An isoleucine on a loop of homogentisate 1,2-dioxygenase, from Alphaproteobacteria, lies among the hydrophobic side chains of a 78-residue minibinder. All structures and changes in binding here are computed, and none is confirmed by measurement.

Target: MRAGFLACLILAASTGGALAEDGCERFAWPVDRERELFSDGFVAGVASESALPRDGVFALLLQPVATVIYMVPPERGRDDGLGGLVTLEWISAGRYQITLSADAWVDAVQNERRLVPVAASSRPDCPGIRQSIQFDVQNQPLTLQFGGAAVSRLNIAVLRAR

Starting binder: QPVYYYMESMKVERVSEDTYEVRLRVARRGPGDGDIDIVLKVDRSDPENPVILKGNSDEAPEIVAILRARIVRAVLRQ

Predicted structure:
Amino acid sequence: MRAGFLACLILAASTGGALAEDGCERFAWPVDRERELFSDGFVAGVASESALPRDGVFALLLQPVATVIYMVPPERGRDDGLGGLVTLEWISAGRYQITLSADAWVDAVQNERRLVPVAASSRPDCPGIRQSIQFDVQNQPLTLQFGGAAVSRLNIAVLRAR
Amino acid sequence: QPVYYYMESMKVERVSEDTYEVRLRVARRGPGDGDIDIVLKVDRSDPENPVILKGNSDEAPEIVAILRARIVRAVLRQ
């Protein structure tokens, strides 16, 4: 008598897969590249004040906001949280999406001026990605400045939109 | 009340063959608002190891420590 071999096990295997999708598809634009990059390999951690040669993917090591000297006055300016900044030495002109693994405010800065966001999208239900913000950038160094985070390590992807 | 800082200005001027003067103004906001003026020099005779020389801003060593990499990059771009 094999009561434990219930054929029900094979039927149960189909329960979640197709219908238990996370919310990553509900961002206002695709973030599948960021998901792959954040999960695929080594995401290099950099300290605040670092300069990177180009746009790409990295993790910023965050520190108390009171220990950060921002490039320009922060738009949201606050607060207790953690923050930092990083400069991309080169970026081609175009529309980029700046995608973050956790809650934080971000300012994009070029030529000592904050860029105005083109659009923003956030989801609480996409593992590894919390928000994505689009900016139109010039072919100039780009500084990203952050604050208000509750985590000490923030994965960041700077990818051309679309 | 949270405190935050930002760079109000940084100006770099060559003052001799291998020495640059860097003038910084850092704004502090929150309790105790104010501006912090720093003047220092950087020796770049060895571009792979620039040296920050003390200036009249020795009273703000934490600000200089935070900004070290940014100061060095600004001088090396000259």

The isoleucine is target I69, and the binder's first strand pairs with the backbone of neighbouring target Y70. Each candidate makes substitutions in the best binder so far, the incumbent, and is compared with it.

Problem. Binder Y5, in the first strand, packs against target A66 and I69 and shares a backbone hydrogen bond with target Y70. How does Y5L affect the bound state?

Solution. The bound state is predicted to be destabilised. Leucine keeps the I69 and Y70 contacts but loses A66, perhaps for lack of reach. New contacts from binder Y4 and V26 do not compensate, and binder P2 loses target R78.

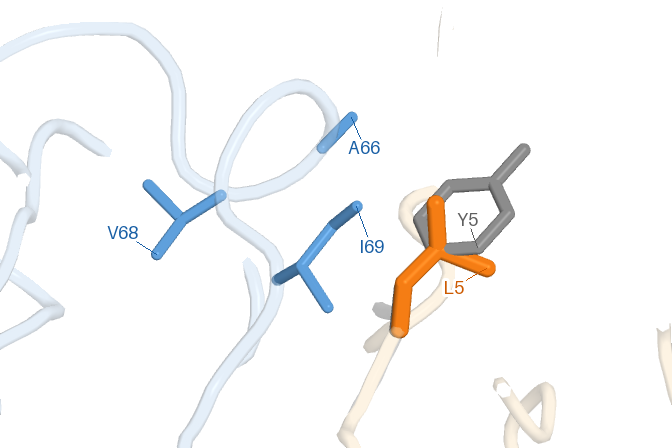
Y5L near target A66, V68 and I69, with the old side chain gray, the new one orange and target residues blue. The close-ups each come from a single predicted structure, whose polar contacts are dashed; the description keeps to bonds found in a majority of the models.

Problem. Binder Y4 rests on target P74. In the helix, binder R70 forms a salt bridge with target E49, hydrogen-bonds to the I69 backbone and touches M71, while binder R73 grazes target A51 and E89. Are Y4L, R70N and R73S together neutral for binding?

Solution. No, they are predicted to be highly detrimental, and no reliable pose emerges. Removing positive charge beside target glutamates may contribute, but no substitution is tested alone.

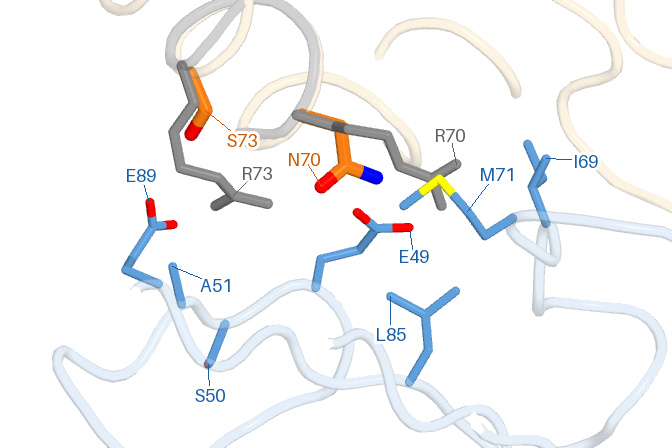
R70N and R73S laid onto the earlier design's pose, near target E49, A51, I69, M71 and E89.

Problem. Binder Y6, in the first strand, lies against target Y70, V72 and P73. Characterise the effect of Y6I on binding.

Solution. Very unfavourable: predicted binding suffers greatly. Isoleucine keeps Y70 and P73 but loses V72, although binder V26 gains target I69. A broad ring probably covers this hydrophobic patch better than a short, branched chain.

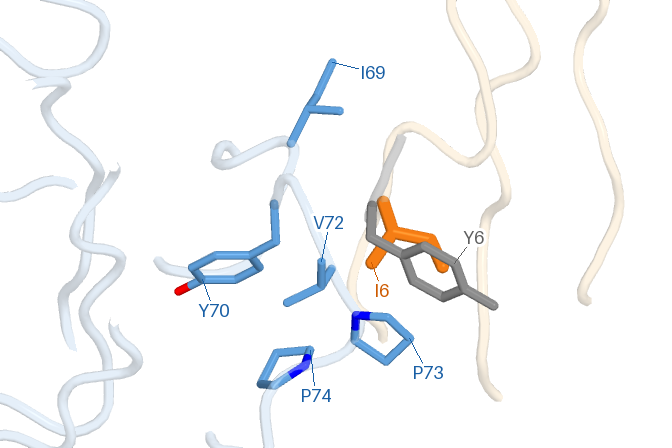
Y6I near target Y70, V72 and P73.

Problem. Binder Y6 covers that patch, binder I66 in the helix touches target I69, and binder R70 pairs with target E49. What do Y6L, I66F and R70N do to the bound state?

Solution. The modelled bound state is severely destabilised, with no dependable pose. Losing the ring, crowding I69 and removing the salt bridge are all possible causes.

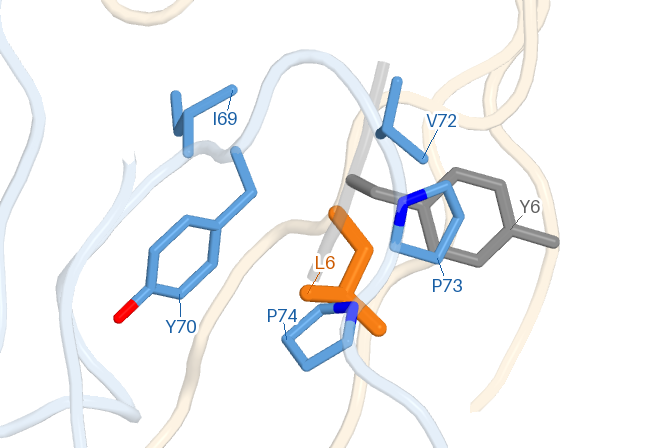
Y6L near target Y70, V72 and P73.

Problem. Binder P2, in the N-terminal loop, sits against target R78 and D79. Is P2G a neutral change?

Solution. No, it is predicted to be beneficial, and the candidate becomes the incumbent. Glycine only brushes D79, so added packing is not the explanation. Removing proline may let the backbone settle more comfortably.

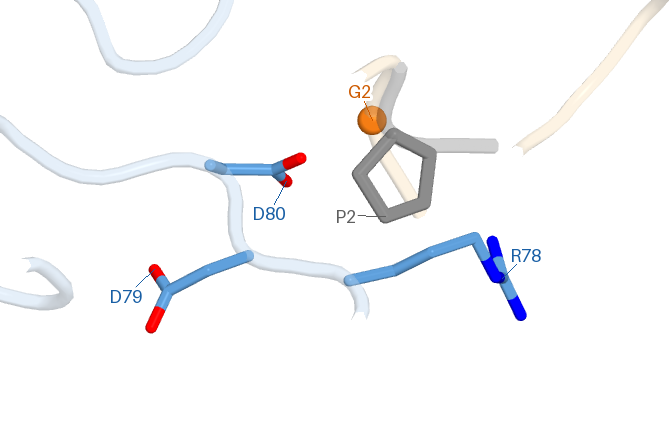
P2G near target R78, D79 and D80.

Problem. Binder Y5 touches target A66, I69 and Y70, while binder V12 and D35, in the first and third strands, make no lasting target contact. Characterise the effect of Y5H, V12I and D35V.

Solution. Favourable: predicted binding improves, and all three pass into the new incumbent. Histidine keeps the I69 and Y70 contacts and hydrogen-bonds to the A66 backbone, while binder V3 gains packing on A66. The polar ring plausibly helps, but I12 and V35, though still out of contact, could act through the fold.

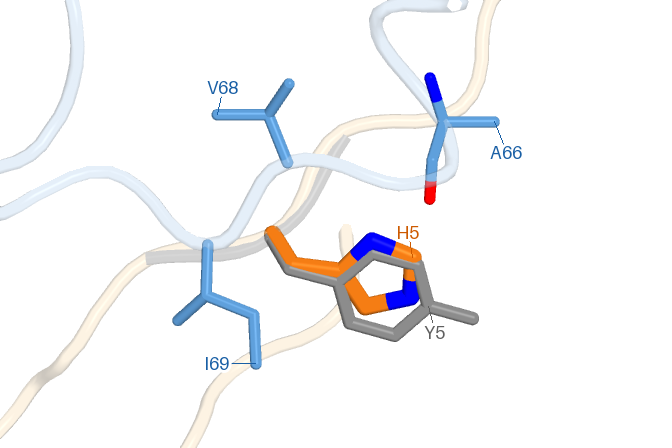
Y5H near target A66, V68 and I69.

Problem. Binder V51, in the fourth strand, has no stable target contact. What is the impact of V51I on the bound state?

Solution. The computed bound state is essentially unaltered, so V51 stays. The extra carbon finds no target partner.

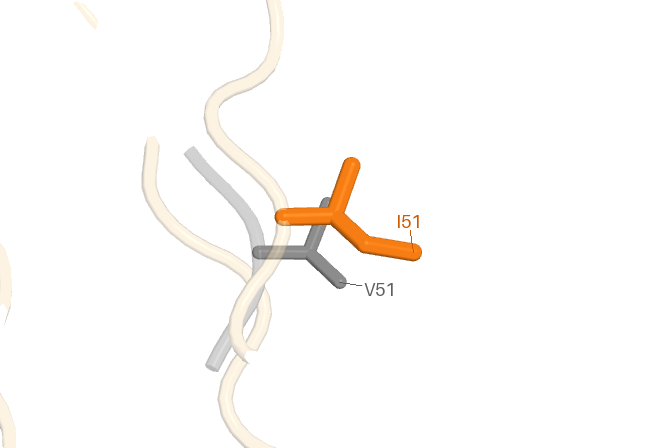
V51I, with no target residue close enough to draw.

Problem. Binder M7 pairs backbone to backbone with target Y70. Is M7L neutral for binding?

Solution. Yes, approximately neutral in prediction, and M7 stays. Leucine keeps the hydrogen bond, presumably because either residue supplies the same backbone.

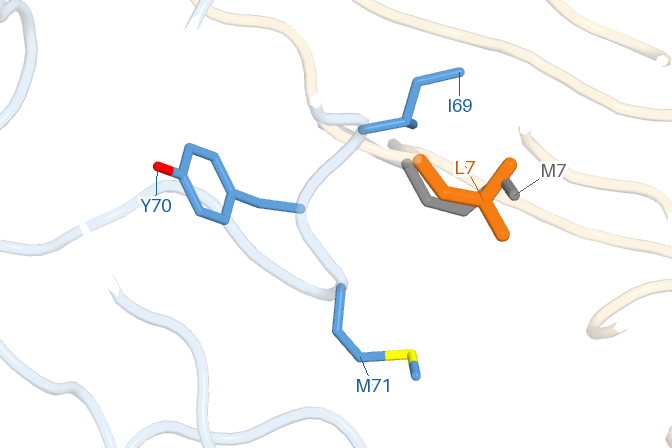
M7L near target I69, Y70 and M71.

Problem. Binder R29, in the second strand, makes no persistent target contact. Characterise the effect of R29K.

Solution. Neutral: predicted binding hardly moves, and the incumbent stands. Lysine preserves the charge and likewise lacks a target partner.

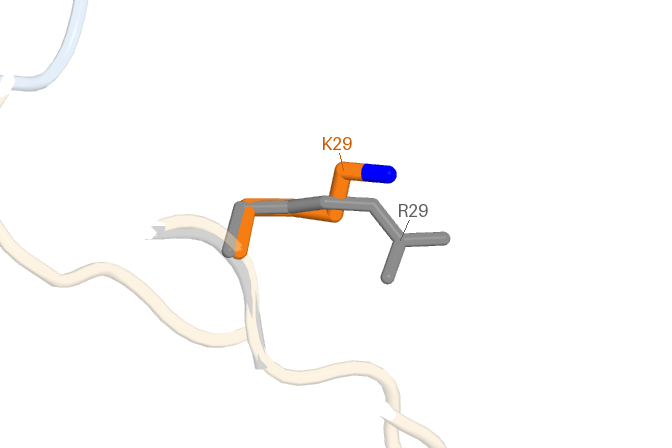
R29K, with no target residue close enough to draw.

Problem. Binder H5 hydrogen-bonds to the target A66 backbone and touches target I69, as do binder V26, in the second strand, and binder I66. How do H5I, V26I and I66V affect the bound state?

Solution. It is predicted to be destabilised. All three still touch I69, but the A66 hydrogen bond goes, as does binder V3's packing there, while binder Y4 gains target Y70. The loss of A66 echoes Y5L and suggests that aliphatic side chains suit position 5 poorly, though H5I is not isolated.

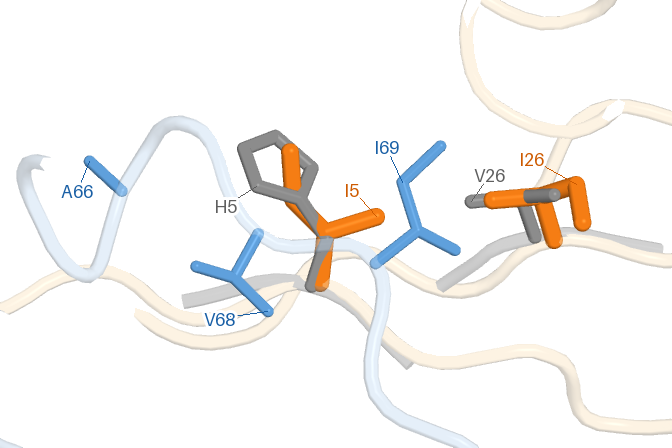
H5I and V26I near target A66, V68 and I69.

Problem. Binder R14, A27 and P61, in the first strand, second strand and helix respectively, have no lasting target contacts. Are R14Q, A27V and P61Q together neutral?

Solution. Yes, they are predicted to be about neutral, and none is kept. The replacements also stay off the interface.

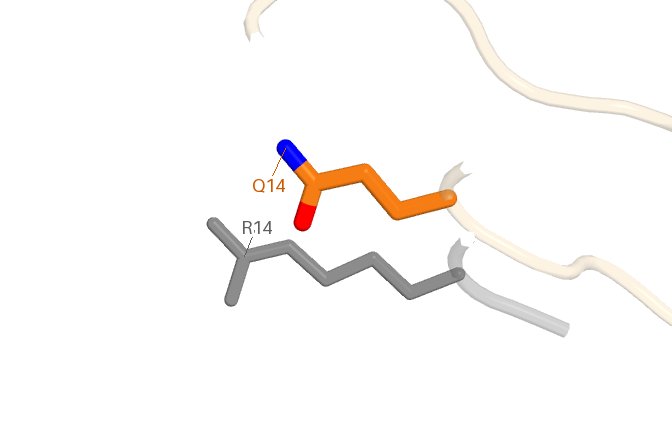
R14Q, with no target residue close enough to draw.

Problem. Binder M7 pairs with target Y70, and binder L67 in the helix touches target I69. Binder R73 now hydrogen-bonds to the target E49 backbone and rests on A51. Characterise the effect of M7Y, L67W and R73L.

Solution. Very unfavourable: predicted binding suffers badly, and no trustworthy pose is found. Tryptophan may crowd I69, and leucine cannot make arginine's side-chain hydrogen bond, but the causes cannot be separated.

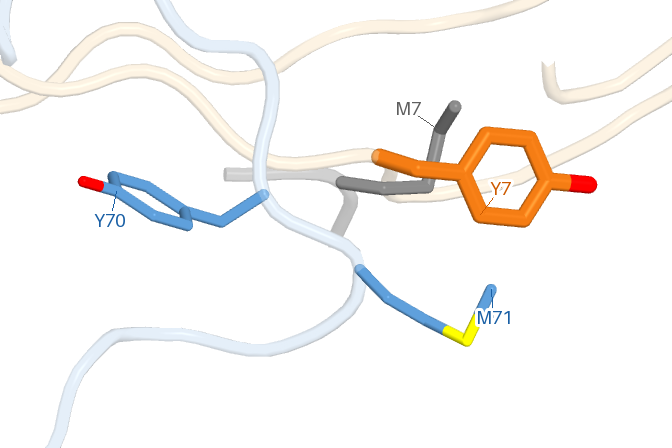
M7Y near target Y70 and M71.

Problem. Binder D58, in a loop, has no stable target contact. What does D58P do to the bound state?

Solution. The modelled bound state is much the same, so D58 stays. Proline also makes no contact, and the loop apparently accommodates its rigidity.

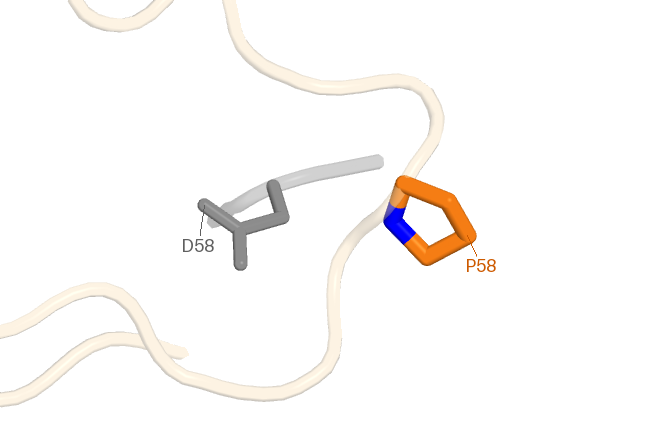
D58P, with no target residue close enough to draw.

Problem. In the incumbent, the backbone of binder G2 hydrogen-bonds to target D80. Is G2K neutral?

Solution. Yes, it is predicted to be roughly neutral, and G2 stays. Lysine trades that bond for packing against target D79 and D80, without a salt bridge. The earlier gain therefore probably owes more to removing proline than to glycine itself.

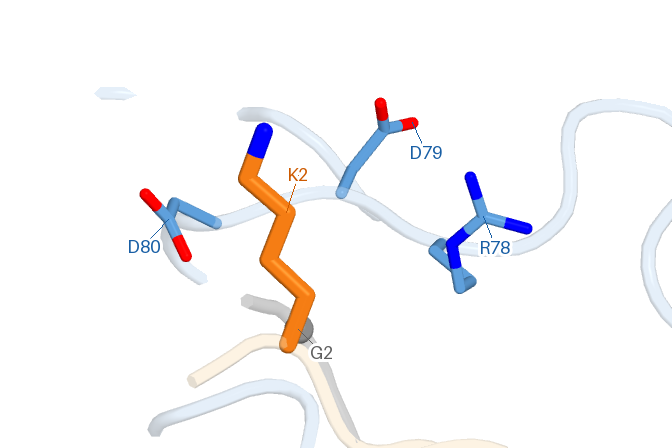
G2K near target R78, D79 and D80.

Problem. Binder I66 packs against target I69. Characterise the effect of I66T.

Solution. Neutral: predicted binding is about the same, and the incumbent holds. Threonine still touches I69, suggesting that a smaller branched side chain suffices, even a polar one.

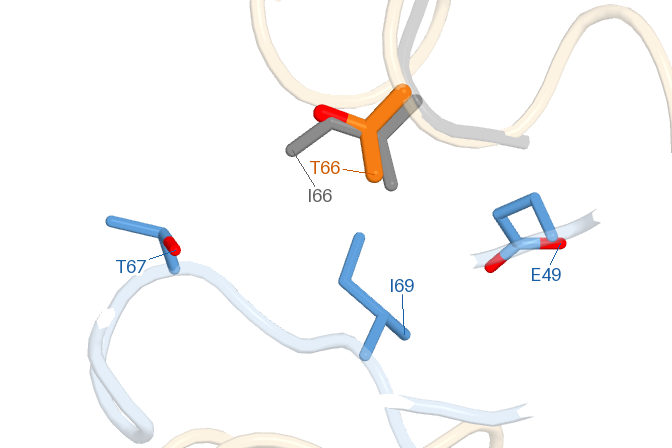
I66T near target E49, T67 and I69.

Problem. Binder V3, in the N-terminal loop, touches target A66. Binder Y6 covers target Y70, V72 and P73, and binder R70 engages target E49, I69 and M71. How do V3R, Y6F and R70V affect the bound state?

Solution. It is predicted to be greatly destabilised, leaving no credible pose. Phenylalanine keeps the ring, so losing the arginine's salt bridge is a natural suspect. The missing tyrosine hydroxyl or the new charge at position 3 could also matter.

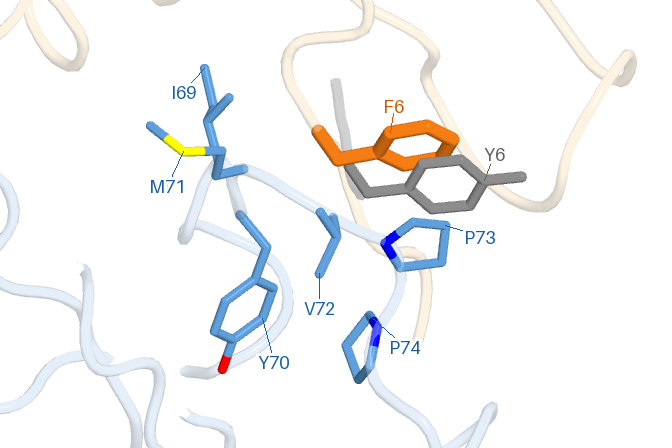
Y6F near target Y70, V72 and P73.

Problem. Binder G55, in a loop, makes no lasting target contact. Is G55V neutral?

Solution. Yes, it is close to neutral in prediction and is not kept. Valine likewise stays clear of the target.

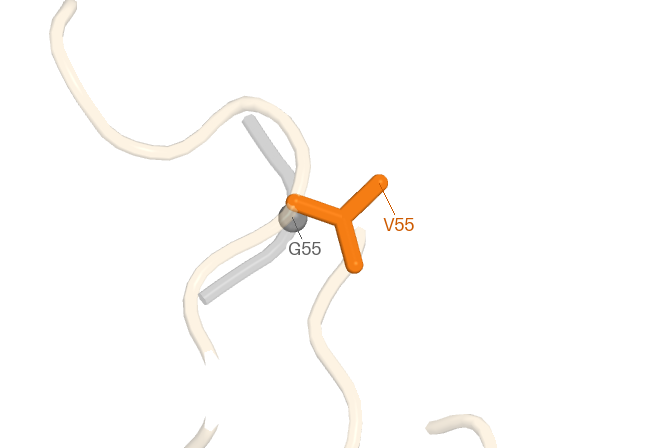
G55V, with no target residue close enough to draw.

The best design overall carries P2G, Y5H, V12I and D35V. It is predicted to bind better than the start, with a confidently modelled interface.

Final binder: QGVYHYMESMKIERVSEDTYEVRLRVARRGPGDGVIDIVLKVDRSDPENPVILKGNSDEAPEIVAILRARIVRAVLRQ

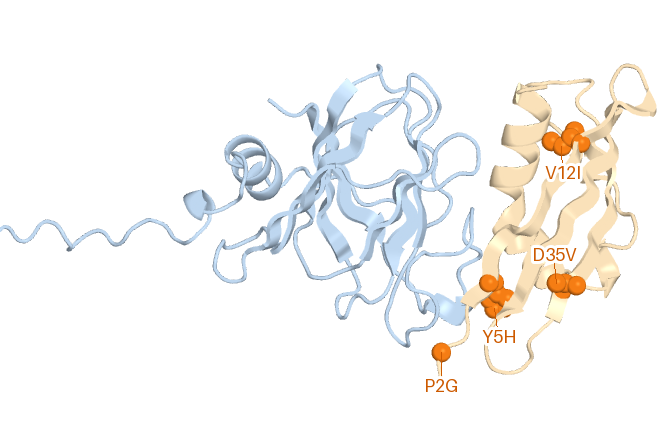
The final complex, with the target pale blue, the binder pale orange and side chains that differ from the start as orange spheres.

The predictions favour a binder strand that pairs with the target Y70 backbone through positions 5 and 7. They favour histidine at 5, reaching the target A66 backbone, and tyrosine at 6, covering target Y70, V72 and P73. Position 7 accepts methionine or leucine, and binder Y4 extends the interface to target P74, G77 and R78.

Around target I69, the favoured design places aliphatic binder residues V26, I63, I66 and L67, with threonine tolerated at 66. Binder arginines 70, 73 and 77 meet the region around target E49 and E89. Every candidate replacing binder R70 or R73 loses its pose, though always alongside other substitutions.

The predictions argue against proline at binder position 2, aliphatic side chains at 5 and isoleucine at 6, and more tentatively against large rings at 66 or 67. Substitutions confined to positions away from the interface leave predicted binding about where it is.